# Side-chain preferences of a minibinder against deoxyuridine 5'-triphosphate nucleotidohydrolase

A surface that mixes positive charge, exposed backbone and nonpolar side chains poses a difficult chemical problem: a binder must cover the greasy parts without leaving the neighbouring polar groups stripped of water and unpaired. The site considered here, on deoxyuridine 5'-triphosphate nucleotidohydrolase, is such a surface, assembled from a short helix, strands and loops. The binder is a three-helix minibinder of 74 residues. All structures and binding outcomes described here are computed rather than measured.

Target sequence: METLRVRVRRGVEASDLPLPEPASEHASGADLRSSEAGILQPGEIRAFGTGLSVEIPPGYEFQVRPRSGLALKSGVTVLNTPGTIDADYRGEIRVILYNASRVPFEVRRGDRVAQLVLAPVVRALWDEAECLEETSRQEGGFGSTGVR

Starting binder sequence: GDDEEDEEDLEGLRENARAFYRSFAEKEGKDPEAYEAAAREYFAILYRNGAFDSEEEKEEYMRLFIEEAKKLAQ

Predicted starting complex, target first:
């Protein structure tokens, strides 16, 4: 697995929290902790700060994604997943949480509320054409031409 | 390792299911069809937000979620 160095600034509100750690040895994502506490009522949408700011190398982005366990066990997800953080963004990473459950969810300071995924980005250069080559799929979509 | 076989995650799912059912039953009554509709809507929201890798995975967890609630309805 290839790794990149990403410079990170930790605000005072997160000075005693660990930096994001991989969720598992082979995980692409790192657990992202809230620097804030609050109760997220059913149906509520709320942004939580992390106290972290990053310097992403050009050609990459961070994505803020839900933790699957949190979604499954509590119905709490990241509303705007994947929450894209562009390489030139230097502001605080914030997590927009949504409680889709019927049960209040308590966010405690230091709770792992999302995951942070570093991904390469490729920018399209348009090559305008009058016609496109035909494929077995054509305009069918959803496997209408790809069935065996 | 194998997340769909992680017993802690399944126990968390069952606890969530019980809490969801109790909240639903307290406010909206105990109609099984109404509960299943609410659970399906809830899982549809989670699926749209990327909680599951596939519709098949969503359906599997939803079935377990509803089954757990049925134990409380007895």
């Amino acid at each position: 697995m290839e790794t990149l160095r990403v410079r990170v600034r930790r605000g005072v509100e997160a000075s005693d929290l660990p930096l994001p750690e991989p969720a598992s040895e082979h995980a692409s994502g790192a657990d992202l902790r809230s620097s804030e506490a609050g109760i997220l009522q059913p149906g509520e949408i709320r942004a939580f700060g992390t106290g972290l700011s990053v310097e992403i190398p050009p050609g990459y982005e961070f994505q803020v994604r839900p933790r699957s366990g949190l979604a499954l066990k509590s119905g709490v997800t990241v509303l705007n997943t994947p929450g894209t953080i562009d390489a030139d963004y230097r502001g605080e990473i914030r997590v927009i949480l949504y409680n889709a459950s019927r049960v209040p969810f308590e966010v405690r300071r230091g709770d792992r509320v999302a995951q942070l995924v570093l991904a390469p980005v490729v920018r399209a250069l348009w090559d305008e054409a009058e016609c496109l080559e035909e494929t077995s799929r054509q305009e069918g979509g959803f496997g209408s031409t790809g069935v065996r | 390792g194998d997340d769909e076989e992680d017993e802690e995650d399944l126990e968390g799912l069952r606890e969530n299911a019980r809490a969801f059912y109790r909240s639903f039953a307290e406010k909206e009554g105990k109609d099984p069809e109404a509960y299943e509709a609410a659970a399906r809507e809830y899982f549809a929201i989670l699926y749209r937000n990327g909680a599951f890798d596939s519709e098949e995975e969503k359906e599997e967890y939803m079935r377990l979620f509803i089954e757990e609630a049925k134990k409380l309805a007895q």

Each design introduces replacements into the working design, meaning the best so far, and is compared with it. Target residues are always labelled as such, and all others belong to the binder.

## 1. Y61R

The predicted consequence of Y61R is greatly weakened binding. In the starting design, Y61 of helix 3 rests against target L72, whereas the arginine variant yields no reliable bound arrangement. A flexible, charged side chain is presumably a poor substitute for an aromatic ring beside this leucine. The starting sequence remains the working design.

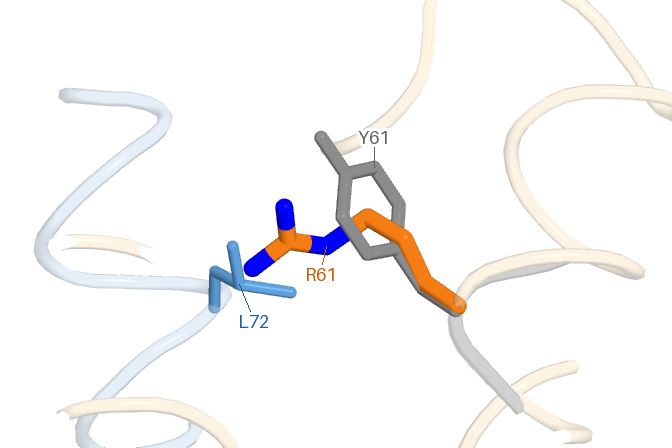
Y61R beside target L72, with the variant laid onto the earlier design's pose, the old side chain in gray, the new one in orange and the target residue in blue. Dashes in these pictures mark polar contacts in a single prediction; the text goes by what most predictions agree on, which may be fewer bonds.

## 2. F20Y

With F20Y in place, the binder is expected to hold the target about as well as before. F20, in helix 1, lies against target R102, and tyrosine extends this contact to target S101. Elsewhere, N49 exchanges its hydrogen bonds to the backbone of target V78 and L79 for one from its own backbone to target T77. These shifts may offset each other, and the replacement is not adopted.

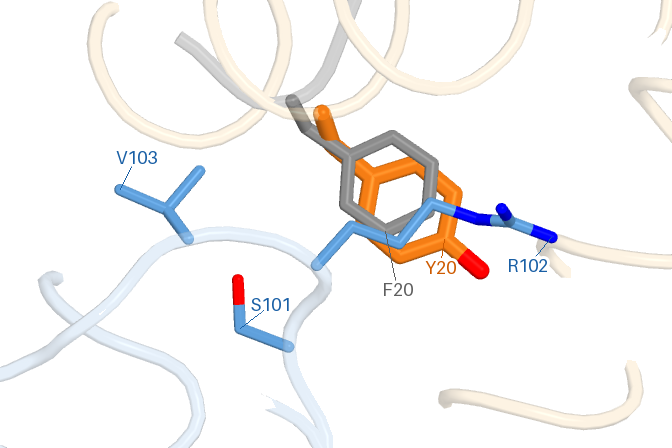
F20Y with target S101, R102 and V103.

## 3. N16H

For N16H, the predicted outcome is a gain of affinity. N16, in helix 1, hydrogen-bonds to the backbone of target L72 and touches target K73. Histidine instead bonds to target S101 and the backbone of target K73, while lying against target K73, S74 and V103. A19 also comes to meet target V103. The imidazole ring seems to bridge the target's helix and loop by combining a flat face with polar edges. N16H enters the working design.

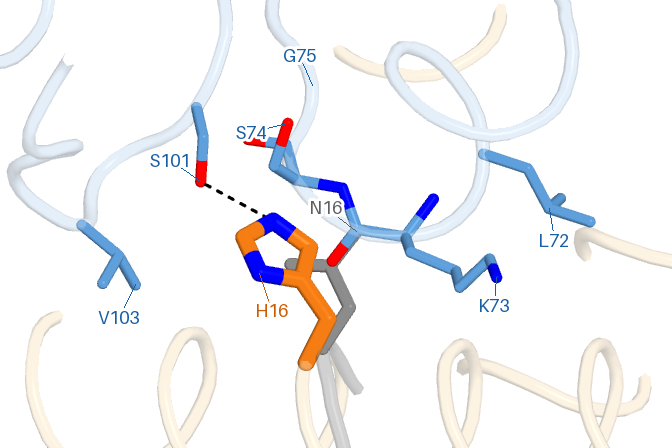
N16H among target L72, K73, S74, G75, S101 and V103.

## 4. G12A+H16I

Modelling suggests that G12A+H16I leaves affinity far lower than before. In helix 1, G12 only grazes target K73, while H16 hydrogen-bonds to target K73 and S101. The variant cannot be placed on the target with confidence. Isoleucine's side chain cannot form those bonds, which is a plausible cause, although the added methyl group at position 12 may contribute. Neither replacement is kept.

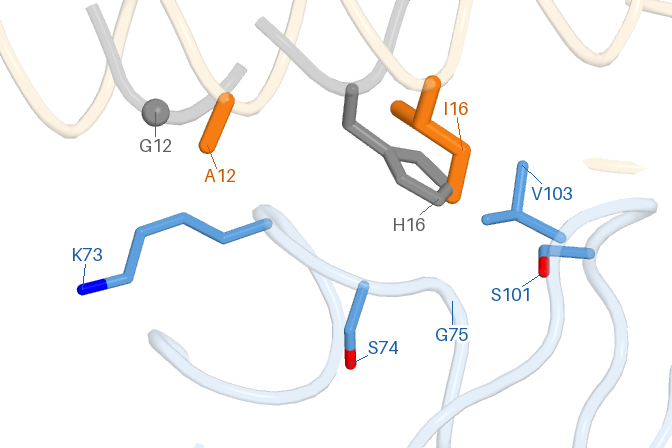
G12A+H16I with target K73, S74, G75, S101 and V103.

## 5. F20L

The complex bearing F20L is predicted to be much looser than that of the working design. F20 now lies against both S101 and R102 of the target, and with leucine no dependable complex emerges. A branched aliphatic group probably cannot reproduce the broad, flat surface that the ring presents to this loop. Phenylalanine stays.

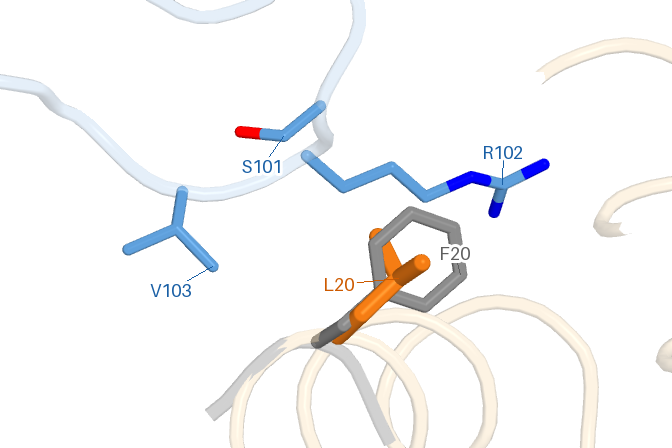
F20L beside target S101, R102 and V103.

## 6. D9H

The net result of D9H is poorer predicted binding. D9, in helix 1, forms a salt bridge with target K73, whereas histidine merely brushes target G69 and K73. Because histidine offers no negative charge to the lysine, the lost ion pair is the likely explanation. Aspartate is retained.

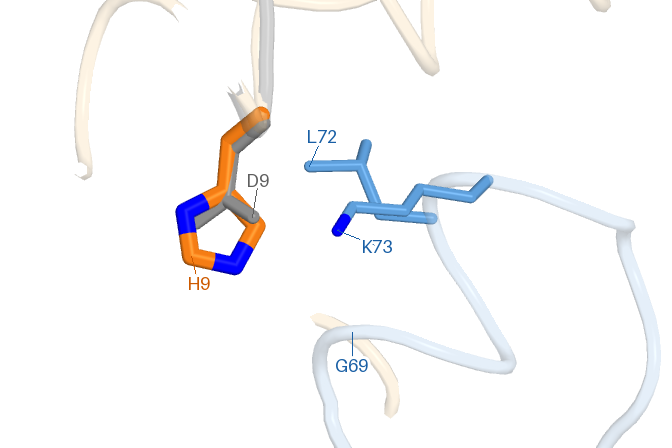
D9H with target G69, L72 and K73.

## 7. N49H

N49H has the computed effect of strengthening binding. N49, in helix 2, touches target T77 and hydrogen-bonds to the backbone of target V78 and L79. Histidine gives up the bond to target V78, keeps the one to target L79, and spreads across target T77, L79 and Y98. The ring appears to add packing while still satisfying exposed backbone. The working design now carries N16H+N49H.

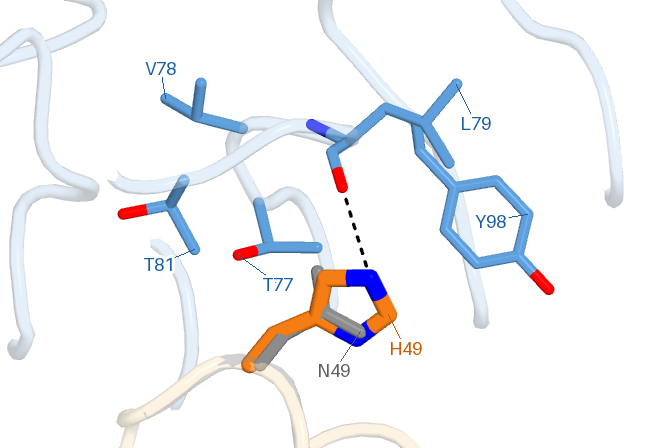
N49H among target T77, V78, L79, T81 and Y98.

## 8. E28W

With E28W in place, the binder is expected to bind far less well. E28, in helix 1, forms a salt bridge with target R102, which tryptophan scarcely reaches. The design thus loses a charge pair and gains almost no packing in return, suggesting that charge matters more than bulk here. Glutamate stays.

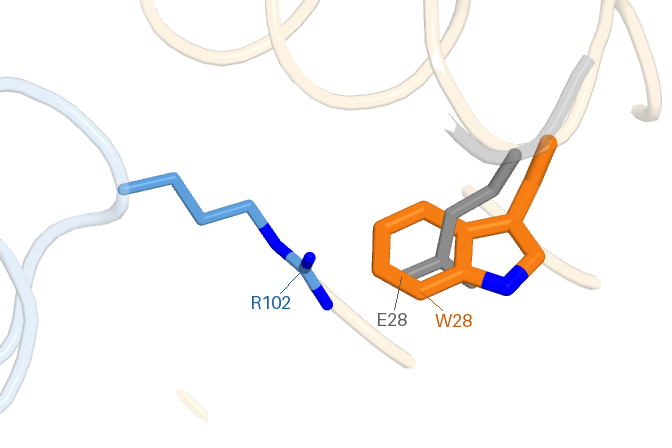
E28W beside target R102.

## 9. Y42R+L46F

For Y42R+L46F, the prediction is a large loss of affinity. In helix 2, Y42 hydrogen-bonds to the backbone of target G75 and covers target G75, A100 and S101, while L46 also meets that glycine. The variant has no well-defined binding mode. Arginine may be unwelcome near the target's positive charges, and phenylalanine may crowd a close fit, but the two effects cannot be separated. Both replacements are discarded.

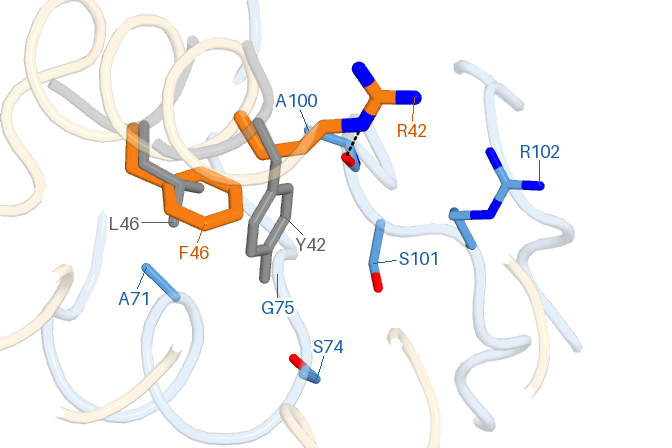
Y42R+L46F with target A71, S74, G75, A100, S101 and R102.

## 10. F20L

Modelling indicates that F20L, now in the presence of H49, leaves affinity far below that of the working design. Removing the ring that rests on target S101 and R102 again leaves no trustworthy placement. The extra packing at position 49 apparently cannot compensate, and the working design is unchanged.

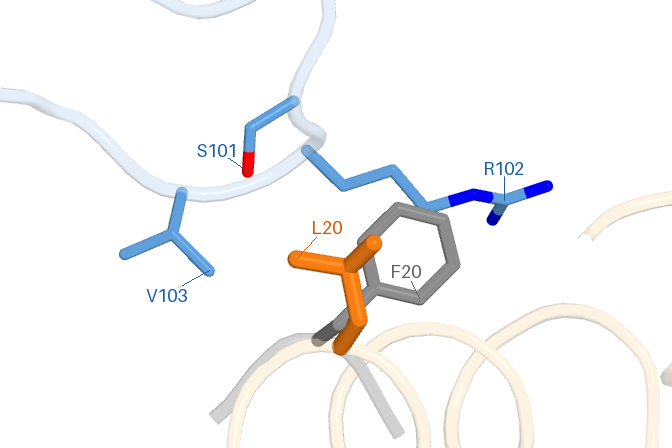
F20L with target S101, R102 and V103.

## 11. D9A

The modelled complex with D9A is likely looser than that of the working design. D9 here touches target L72 as well as pairing with target K73, while alanine makes only glancing contact with the lysine. Since small alanine and larger histidine both fall short, the missing carboxylate is a more convincing cause than size. D9 is kept.

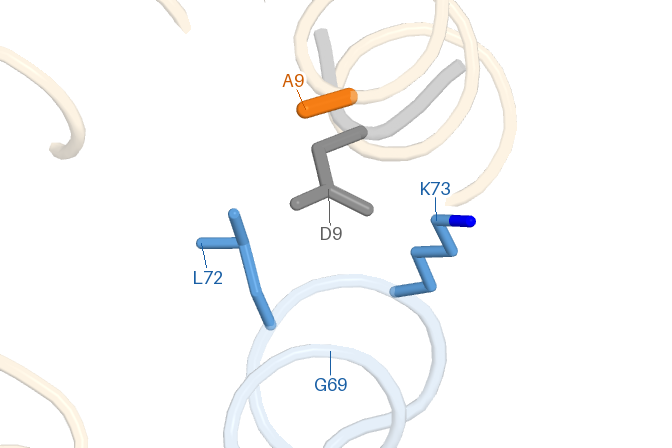
D9A beside target G69, L72 and K73.

## 12. D2T+H16Q

On balance, D2T+H16Q gives poorer computed binding. Position 2, in a loop, has no lasting target contact with either residue. Q16 hydrogen-bonds to target S101 and the backbone of target K73 and S74, but lacks histidine's contact with target V103, and F20 loses touch with target S101. Hydrogen bonding alone may therefore not replace the ring's packing, although an effect of D2T cannot be excluded. The pair is set aside.

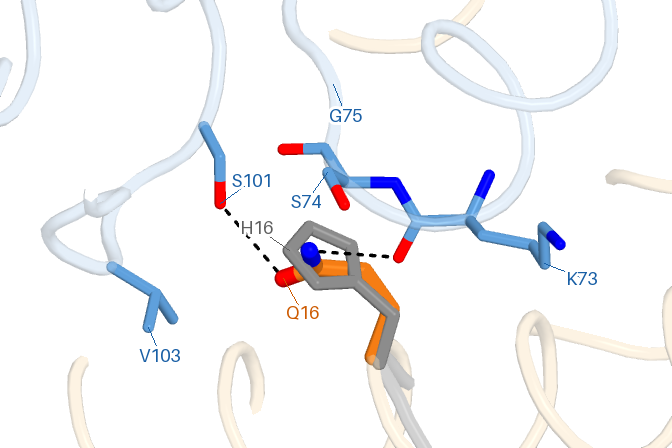
H16Q with target K73, S74, G75, S101 and V103.

## 13. E8I+H49K

The expected consequence of E8I+H49K is severely weakened binding. E8, in helix 1, only skims target K73, whereas H49 engages target T77, L79 and Y98. No credible complex is obtained for the variant. Exchanging the ring for a flexible cation is the more obvious suspect, but removing an acid near the target's lysine could also matter. Neither replacement is carried forward.

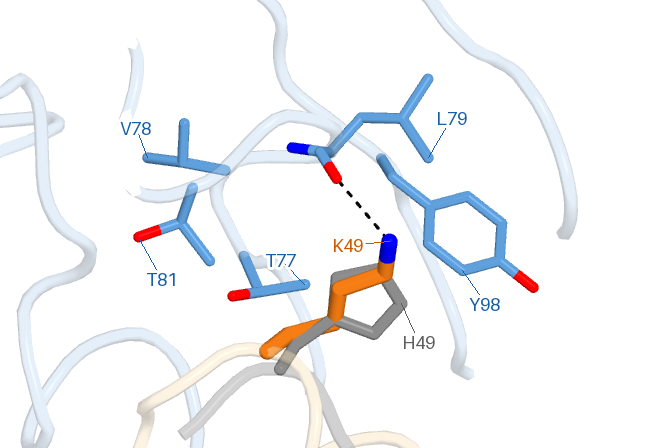
H49K among target T77, V78, L79, T81 and Y98.

## 14. G1L

With G1L in place, the modelled binder plausibly binds about as well as before. Neither glycine nor leucine at this terminal loop position makes persistent contact with the target, so the added nonpolar surface presumably has nothing to act on. The working design keeps glycine.

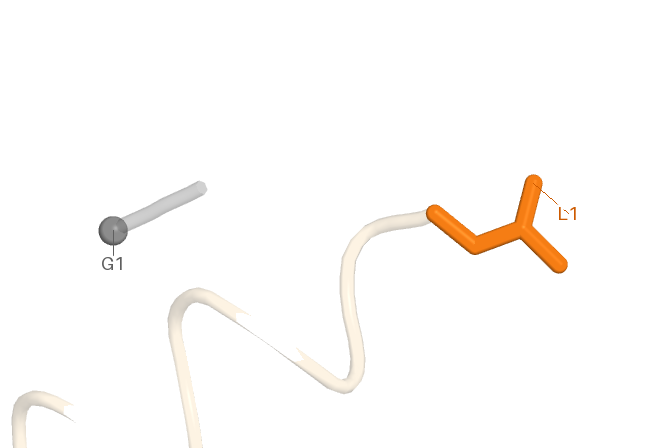
G1L, with the old binder laid onto the new pose and no target residue near enough to be drawn.

## 15. H16Q+Y61I

For H16Q+Y61I, the predicted outcome is a steep loss of affinity. Q16 still touches target K73 and S74 but makes none of histidine's hydrogen bonds, and I61 hardly reaches target L72. H49 also shifts its hydrogen bond from the backbone of target L79 to that of target V78 and leaves target Y98. The loss exceeds that of D2T+H16Q, hinting that the ring at position 61 matters, though Y61I is not tested alone. Both replacements are rejected.

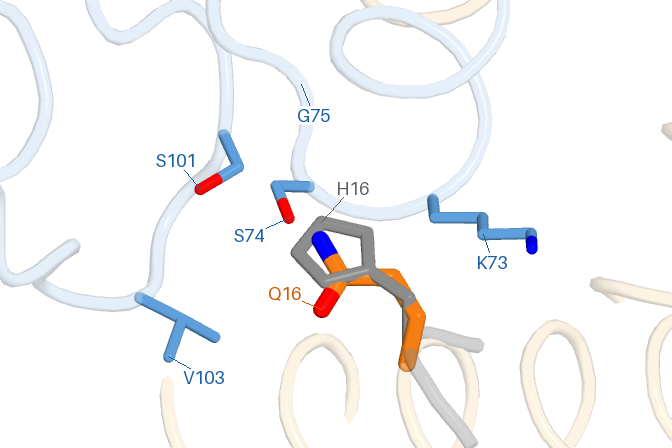
H16Q beside target K73, S74, G75, S101 and V103.

## 16. I45M

The calculation suggests that I45M leaves affinity much lower than before. I45, in helix 2, sits against target Y98 and A100, and the methionine variant finds no convincing position on the target. As both side chains are nonpolar, isoleucine's compact, branched shape may be what counts, but the contacts do not explain so large a loss. Isoleucine stays.

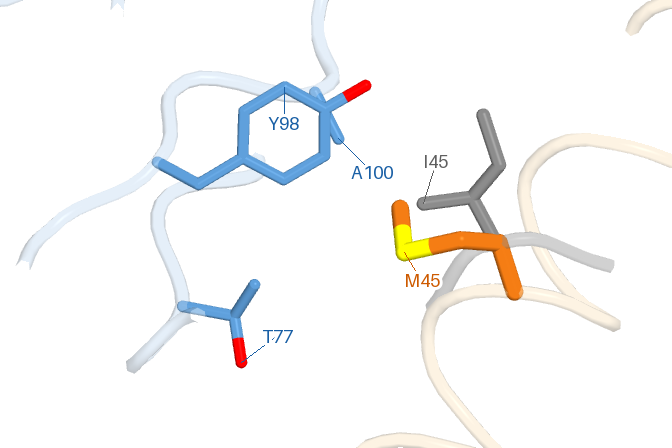
I45M with target T77, Y98 and A100.

## 17. F20H+F24E

The complex bearing F20H+F24E is predicted to be far looser than that of the working design. Both phenylalanines of helix 1 lie against target R102, with F20 also meeting target S101, and the variant's bound geometry is uncertain. Although glutamate could in principle pair with the arginine, this patch seems to prefer hydrophobic rings. Neither replacement can be blamed individually, and neither is kept.

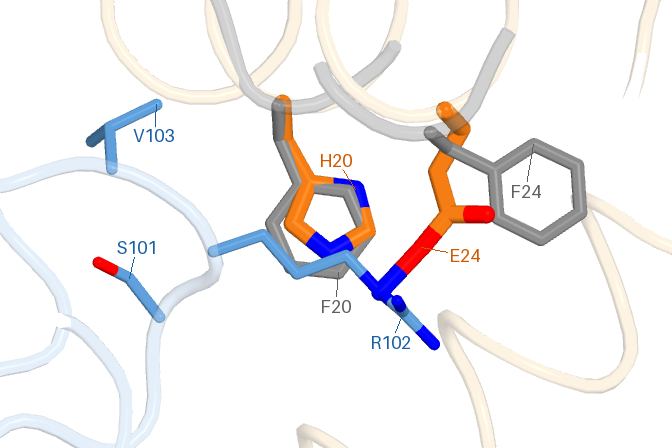
F20H+F24E beside target S101, R102 and V103.

## 18. F20Y+Y42M

The net result of F20Y+Y42M is improved predicted binding. Y20 preserves the ring's contacts with target S101 and R102. M42 stays against target A100 and S101 but relinquishes tyrosine's packing and hydrogen bond at target G75. Meanwhile, H16 gains a hydrogen bond to the backbone of target L72, and L46 reaches target T77.

The slimmer methionine may let neighbouring residues settle more favorably. F20Y alone makes little difference in the starting sequence, but Y42M is never isolated, so the gain is assigned to the pair. Both join the working design.

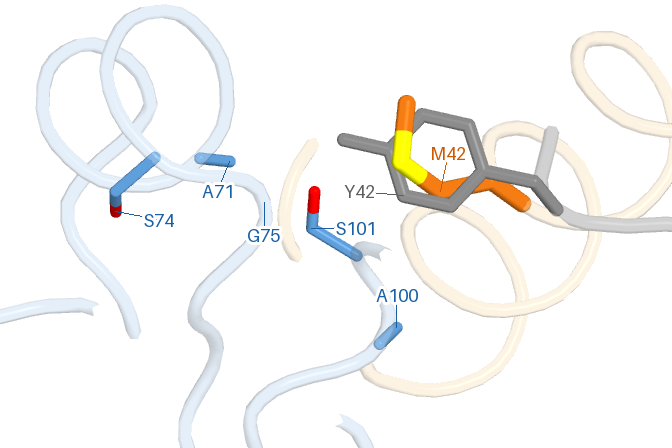
Y42M among target A71, S74, G75, A100 and S101.

## The resulting design

The best design overall is N16H+F20Y+Y42M+N49H. It is predicted to bind far better than the starting sequence, and its interface is modelled with confidence.

Final binder sequence: GDDEEDEEDLEGLREHARAYYRSFAEKEGKDPEAYEAAAREMFAILYRHGAFDSEEEKEEYMRLFIEEAKKLAQ

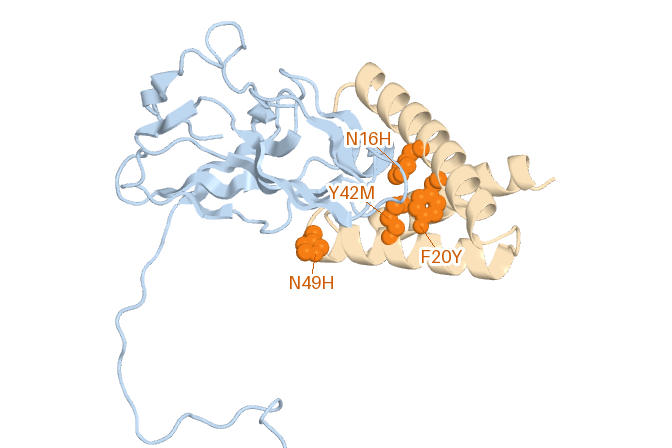
The whole final complex, with the target in pale blue, the binder in pale orange and the side chains that differ from the start as orange spheres.

## What the target asks of a binder

The predictions favor acids facing the target's basic residues: D9, joined in the final model by E8, for target K73, and E28 for target R102. Where target backbone is exposed, they favor histidine at positions 16 and 49, probably because it packs and hydrogen-bonds at once.

Nonpolar contacts appear to depend on shape. The preferred arrangement has phenylalanine or tyrosine at position 20, alongside F24, against target R102, and Y61 against target L72, which L13 and F52 also touch. On helix 2, it places I45 on target Y98 and A100, L46 on target G75 and T77, and methionine at position 42, at least in combination with Y20.

The predictions argue against removing the acids at positions 9 and 28, and against leucine at 20, methionine at 45 or arginine at 61. With less certainty, since the evidence comes from paired replacements, they also discourage isoleucine or glutamine at 16, positive charge at 42 or 49, and glutamate at 24.